# A minibinder against a bacterial transcriptional regulator

The target is a transcriptional regulator from bacteria.

Target sequence: MYNIQNIIAKNIADYRSKHQLSLDKMSNLTGVSKNMLSQIEKGVSNPTITTLWKIANGLHLSLSELTSTKKECVDFVDESDIVPIMDDNIKIYPYFPYNDKNHFEMFKMEIQPGGKMDSDAHHVQSEEFIIVNTGSLKIEVDGTTYTISNNQAFRFNSDVAHSYCNPTKDVVTFTATIHYQTP

Starting binder sequence: RRRRYYSIADLFQYFLEQISNGELEDVSDDELEKVFRFMLGQVHNDDERKIMRKLFRRVMARRR

Backbone model:
């Protein structure tokens, strides 16, 4: 939380310098006031997501481009720092989110007993690699069901219809990497 | 301890928090929807998108 202000400030300052934009010009492009842009660039204002969206949209940037630092030699991720995307039965922990440079992502999924996640077939061409860490996972891929136990791995074409299911009475966890085919 | 880069998932959670705690009460529902769809368009994982839609709809329903 505290660190995000400085990341945004630096990225905006760098963008403005690279493209030789005045604050007035950037204000016109984004619809964000010059005063607000100045405060953000100085790191004294923590913009709301809607303000950040106006900046990203107006500059034709993704939100991640505004909230990322330059690549470092290493990245450390602790699960306790991840707020999972979750509903009643499914938790998704994005350890390494999609990176448009690498075109892959890595996450952990936790499925409660009786939980199911149905995935659509209308993705960019992709493949998914799974290692089951705890429990026994059922995966249906294009109508065929497979069971993957802990310490087993499974690779499938994730651009076809598939679903993850935990029909057991214990929690299932697995780590997944999705590789997206670049155009 | 070092916080890594802020992902779309992290920003989405902050977005939901800001809606829920009233920080965005002056923003129209239409604009919040535009922001949500902008974020959703940057997520490649269909499983994440499905849960994000569910969460966003719950938060917006409570806003009324």
């Amino acid at each position: 939380m505290y660190n995000i202000q400085n990341i945004i400030a630096k990225n905006i300052a760098d963008y403005r310098s690279k493209h030789q934009l005045s604050l007035d010009k950037m204000s016109n492009l984004t619809g964000v006031s010059k005063n607000m842009l100045s405060q953000i660039e100085k790191g004294v204002s923590n913009p709301t997501i809607t303000t950040l969206w106006k900046i990203a949209n107006g500059l034709h940037l993704s939100l991640s481009e505004l909230t990322s630092t330059k690549k470092e030699c290493v990245d450390f991720v602790d699960e306790s720092d991840i707020v999972p995307i979750m509903d009643d039965n499914i938790k998704i922990y994005p350890y390494f989110p999609y990176n448009d440079k690498n075109h892959f992502e890595m996450f952990k999924m936790e499925i409660q007993p009786g939980g199911k996640m149905d995935s659509d077939a209308h993705h960019v061409q992709s493949e998914e690699f799974i290692i089951v860490n705890t429990g026994s996972l059922k995966i249906e891929v294009d109508g065929t069901t497979y069971t993957i136990s802990n310490n087993q791995a499974f690779r499938f074409n994730s651009d076809v219809a598939h679903s993850y299911c935990n029909p057991t009475k214990d929690v299932v966890t697995f780590t997944a990497t999705i590789h997206y085919q670049t155009p | 301890r070092r916080r890594r880069y802020y992902s779309i998932a992290d920003l989405f959670q902050y977005f939901l928090e800001q809606i829920s705690n009233g920080e965005l009460e002056d923003v129209s529902d239409d604009e919040l929807e535009k922001v949500f769809r902008f974020m959703l368009g940057q997520v490649h994982n269909d499983d994440e998108r499905k849960i994000m839609r569910k969460l966003f709809r719950r938060v917006m329903a409570r806003r009324r």

All structures and effects on binding described here are computed predictions, not laboratory measurements.

## Step 1: Gln18→Glu

Gln18, in the binder's first helix, rests against target Thr48 and hydrogen-bonds to the backbone of target Ile49. Changing it to glutamate leaves predicted binding about the same. Glu18 keeps both interactions and also leans on Ile49, which suggests that either an amide or a carboxylate of this length can reach the backbone. The starting design remains the parent, the sequence in which the next mutation is made.

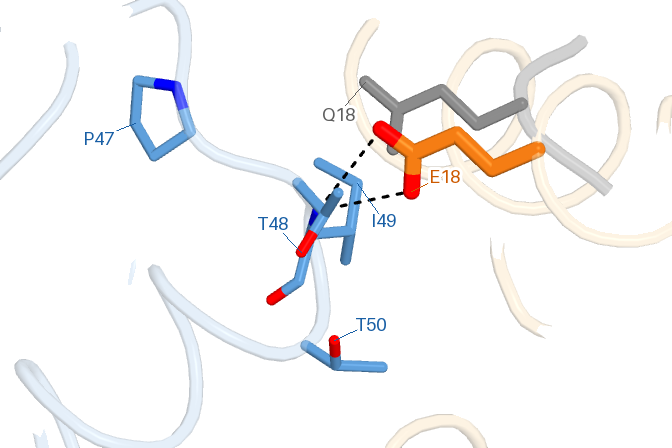
Gln18→Glu beside target Thr48 and Ile49, with the old side chain in gray, the new one in orange and target residues in blue. Only one of the repeated predictions is pictured each time, with dashes for its possible hydrogen bonds; the description keeps to bonds found in a majority of the models.

## Step 2: Ala9→Tyr

Binder Ala9, also in the first helix, touches target Ile85. Tyrosine here is predicted to be harmless but brings no benefit. Its ring extends to target Pro94 and Pro97, while binder Ser7 loses its contact with Pro97. There appears to be room for a large side chain, but the added contact may partly replace an existing one. Ala9 stays.

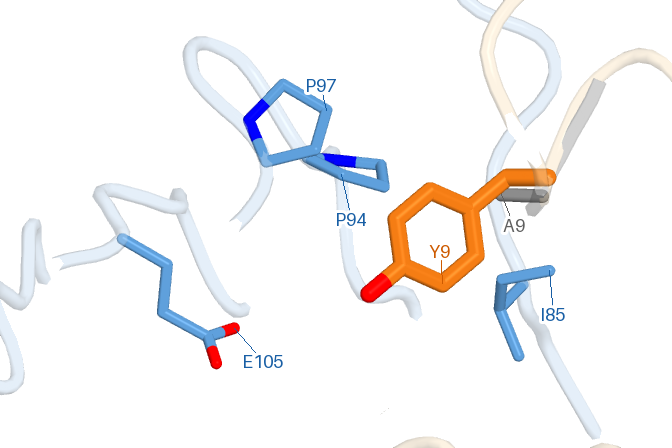
Ala9→Tyr with target Ile85, Pro94 and Pro97.

## Step 3: Gln42→Glu

In the binder's second helix, Gln42 lies against target Ser62 and hydrogen-bonds to the backbone of target Leu63. Glutamate is expected to enhance affinity greatly, and this variant becomes the parent.

Glu42 retains those interactions, packs against Leu63, and adds hydrogen bonds to the backbone and side chain of target Ser64. These residues lie where a target loop turns into a helix. The first turn of a helix exposes backbone NH groups and carries a partial positive charge, so a carboxylate, which accepts hydrogen bonds through both oxygens, probably suits it better than an amide. The predicted gain comes despite the loss of a backbone-to-backbone hydrogen bond between binder Tyr6 and target Thr67.

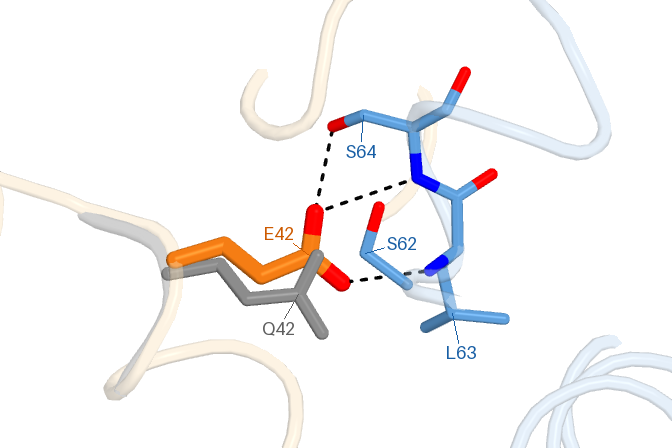
Gln42→Glu with target Ser62, Leu63 and Ser64.

## Step 4: Glu48→Ile

Glu48, in the binder's third helix, contacts target Ile92 and sits near the like charge of target Glu105. With isoleucine in its place, computed binding hardly moves. Ile48 removes the charge pairing and touches both Ile85 and Ile92, but binder Met52 loses contact with Ile85. The hydrophobic packing may simply be redistributed, and the parent keeps Glu48.

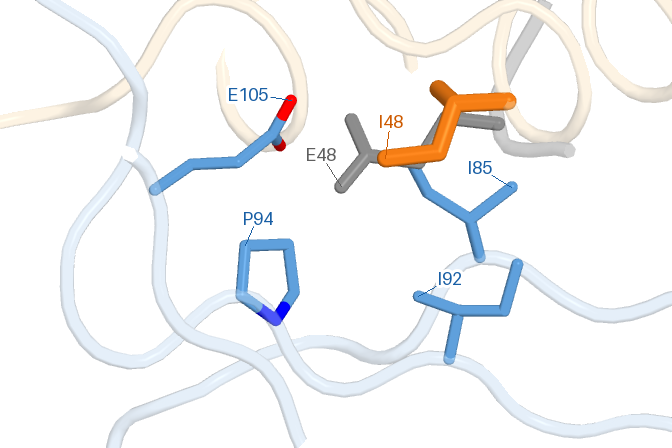
Glu48→Ile with target Ile85, Ile92 and Glu105.

## Step 5: His44→Arg

His44, in the loop between the binder's second and third helices, nestles against target Tyr98 and Tyr180. Arginine produces neither a predicted gain nor a loss. It meets the same tyrosines, so the imidazole ring seems unnecessary for this contact, and a full positive charge earns no evident reward. The mutation is set aside.

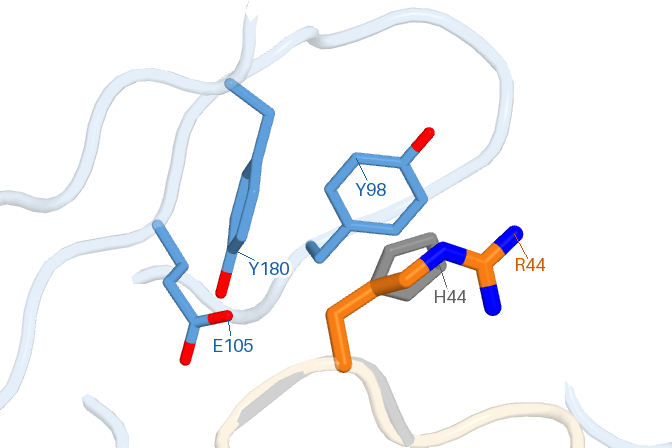
His44→Arg with target Tyr98 and Tyr180.

## Step 6: Arg3→Asn

Near the binder's N-terminus, Arg3 hydrogen-bonds to the backbone of target Asp81. Asparagine is expected to leave affinity essentially unchanged. The shorter Asn3 finds no lasting partner on the target, suggesting that the original bond is worth little, as is common for exposed bonds that compete with water. The parent retains Arg3.

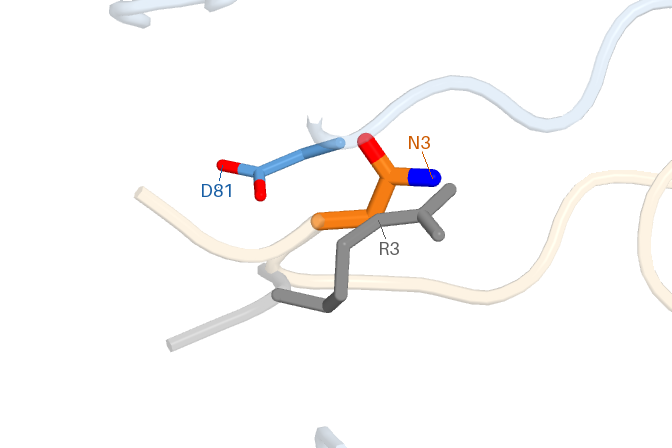
Arg3→Asn and target Asp81.

## Step 7: Asp46→Lys

Asp46, at the start of the binder's third helix, hydrogen-bonds to the backbone of target Asp120, which puts it near that residue's negative charge. When lysine reverses the binder's charge here, predicted binding is weaker.

Lys46 loses the hydrogen bond and lies against target His122, forming no salt bridge with Asp120. Elsewhere the contacts shift, and binder Gln13 loses its bond to the backbone of target Pro84. The aspartate's hydrogen bond probably outweighs the repulsion, and it may also stabilize the start of its own helix. Asp46 is kept.

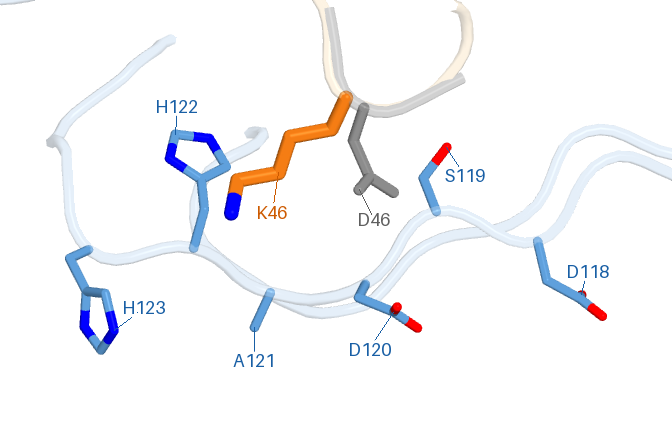
Asp46→Lys with target Asp120 and His122.

## Step 8: Tyr5→Met

Tyr5, in the binder's N-terminal loop, rests on target Pro97. Methionine is predicted to be neutral. Met5 only grazes Pro97 and target Asn99, so the meeting of aromatic ring and proline apparently contributes little. The mutation is not carried forward.

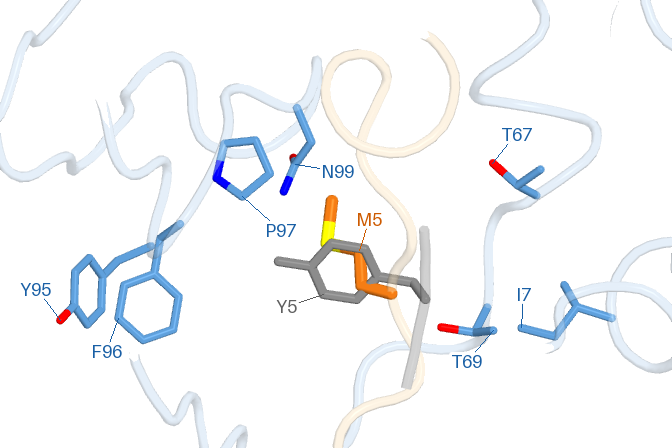
Tyr5→Met with target Pro97 and Asn99.

## Step 9: Phe38→Trp

Phe38 projects from the binder's second helix into a patch formed by target Trp53, Ala56, Asn57, Ser62 and Leu63. Enlarging it to tryptophan is expected to reduce affinity. Trp38 still touches Trp53, Ala56 and Leu63 but loses Asn57 and Ser62, and the backbone of binder Tyr6 loses its bond to target Thr67. The bulkier indole probably cannot settle into the space as the phenyl ring does. The parent is unchanged.

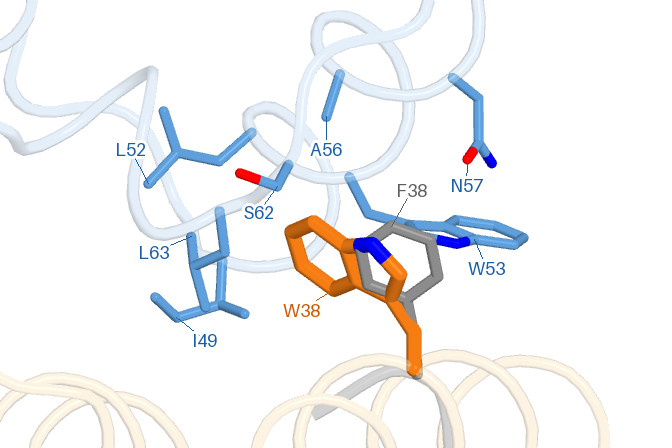
Phe38→Trp with target Trp53, Ala56, Asn57, Ser62 and Leu63.

## Step 10: Phe38→Ile

The same phenylalanine, spanning the target patch from Trp53 to Leu63, now becomes isoleucine. The result is a predicted loss. Of the former partners, Ile38 reaches only Trp53. Nearby packing also thins: binder Val27, Glu31 and Met39 lose target Thr50, Trp53 and Leu63, respectively. With both a larger and a smaller hydrophobic residue faring worse, the site seems to select for shape as well as nonpolar character. Phe38 remains.

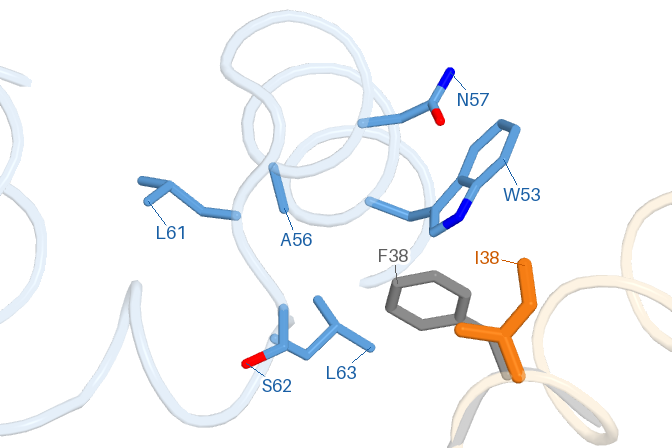
Phe38→Ile with target Trp53, Ala56 and Leu63.

## Step 11: His44→Glu

Binder His44, lying against target Tyr98 and Tyr180, is next given an acidic replacement. Predicted binding is much as before. Glu44 touches both tyrosines, just as histidine and arginine do. Since either charge is tolerated, the contact probably depends on general packing more than on electrostatics. The parent keeps histidine.

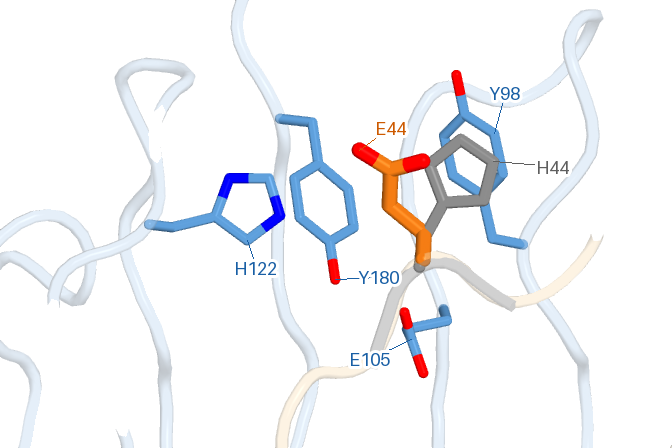
His44→Glu with target Tyr98, Glu105 and Tyr180.

## Step 12: Gln18→His

Histidine replaces binder Gln18, which touches target Thr48 and bonds to the backbone of target Ile49. Computed binding goes down sharply.

His18 loses both the hydrogen bond and the Thr48 contact, merely brushing Ile49, and binder Tyr14 loses its packing against Ile49 too. Glutamate preserves the bond and the predicted affinity in step 1, so the likely requirement is a flexible side chain that delivers an oxygen to the backbone. The shorter, stiffer histidine seems unable to offer an equivalent. Gln18 stays.

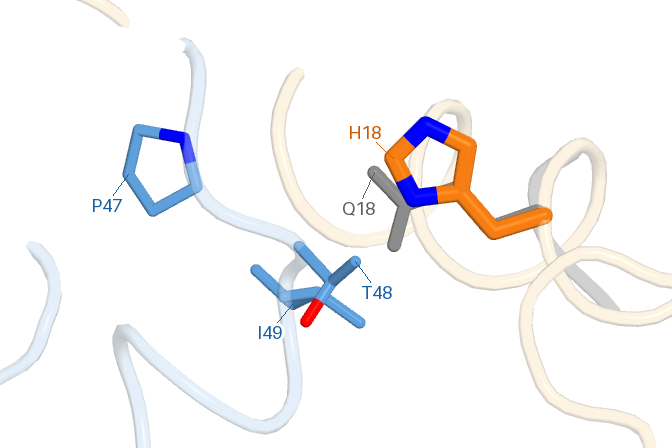
Gln18→His with target Thr48 and Ile49.

## Step 13: Arg4→Gly

Arg4, in the binder's N-terminal loop, contacts target Glu72, forms a salt bridge with target Asp75, and hydrogen-bonds through its own backbone to target Thr69. Removing the side chain is predicted to be harmless. Gly4 keeps only the backbone bond, which implies that the salt bridge adds little, perhaps because it is exposed and mobile. With no predicted gain either, the mutation is dropped.

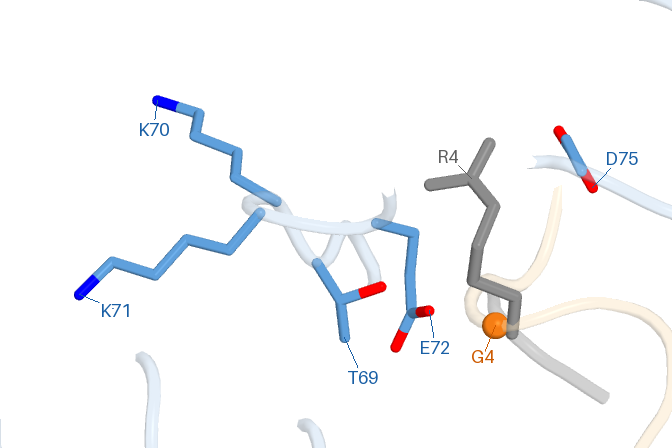
Arg4→Gly with target Thr69, Glu72 and Asp75.

## Step 14: Tyr14→Ile

In the binder's first helix, Tyr14 hydrogen-bonds to target Asn46 and packs against target Ile49. Isoleucine is predicted to be helpful, and the variant becomes the new parent.

Ile14 keeps the Ile49 contact, gives up the hydrogen bond and acquires no new partner, so the contacts alone do not explain the result. A compact aliphatic side chain may fit beside Ile49 more comfortably, or may pack better within the binder itself.

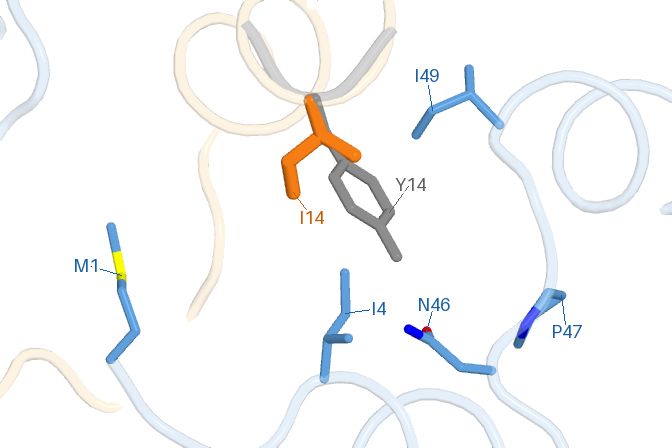
Tyr14→Ile with target Asn46 and Ile49.

## Step 15: Lys34→Arg

Lys34, in the binder's second helix, makes only glancing contact with target Trp53. Arginine has no appreciable effect on predicted affinity. A guanidinium group can stack on tryptophan, but Arg34 stays as marginal as the lysine, which probably explains the lack of change. Lys34 is retained.

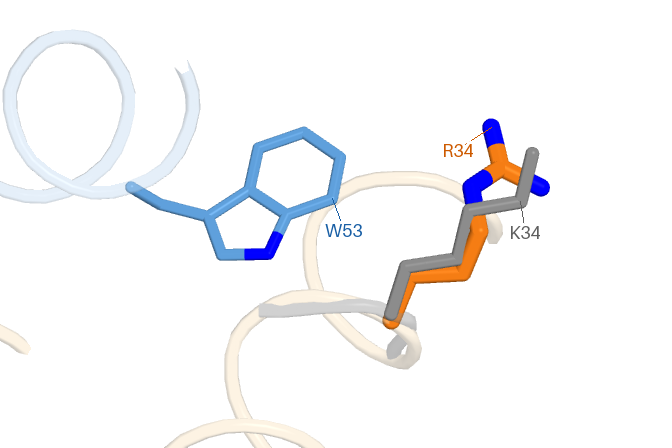
Lys34→Arg and target Trp53.

## The resulting design

The best design carries Tyr14→Ile + Gln42→Glu. Its predicted binding is far stronger than that of the starting design, and its interface is modelled with confidence.

Final binder sequence: RRRRYYSIADLFQIFLEQISNGELEDVSDDELEKVFRFMLGEVHNDDERKIMRKLFRRVMARRR

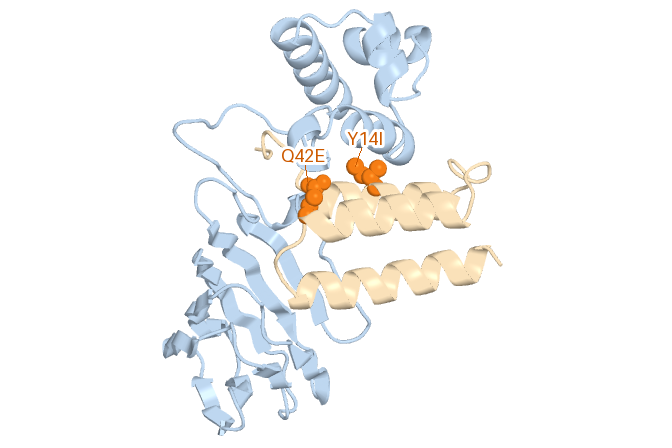
The whole final complex, with the target in pale blue, the binder in pale orange and the side chains that differ from the start as orange spheres.

## What this target wants from a binder

The predictions favor well-placed hydrogen-bond acceptors facing the target's backbone. Binder position 42 prefers glutamate, which engages target Leu63 and Ser64. Position 18 takes glutamine or glutamate to reach target Ile49, and position 46 does better with aspartate than lysine, despite the nearby target Asp120.

Among nonpolar contacts, the predictions favor phenylalanine at binder position 38, between target Trp53 and Leu63, and isoleucine over tyrosine at position 14, beside target Ile49. The modelled interface also sets binder Leu11, Phe15 and Met39 against target Ile49, and binder Ile51 among target Ile85, Met86, Ile90, Ile92 and Met117. Those binder positions are never varied, so their need for hydrophobic side chains is inferred from the structure alone.

Binder positions 3, 4, 5, 9, 34, 44 and 48 accept the substitutions tried with little predicted effect, even when contacts are added or a salt bridge is lost. The changes to avoid, according to the predictions, are histidine at 18, tryptophan or isoleucine at 38, and lysine at 46, each of which gives up a bond to the target's backbone or a close fit.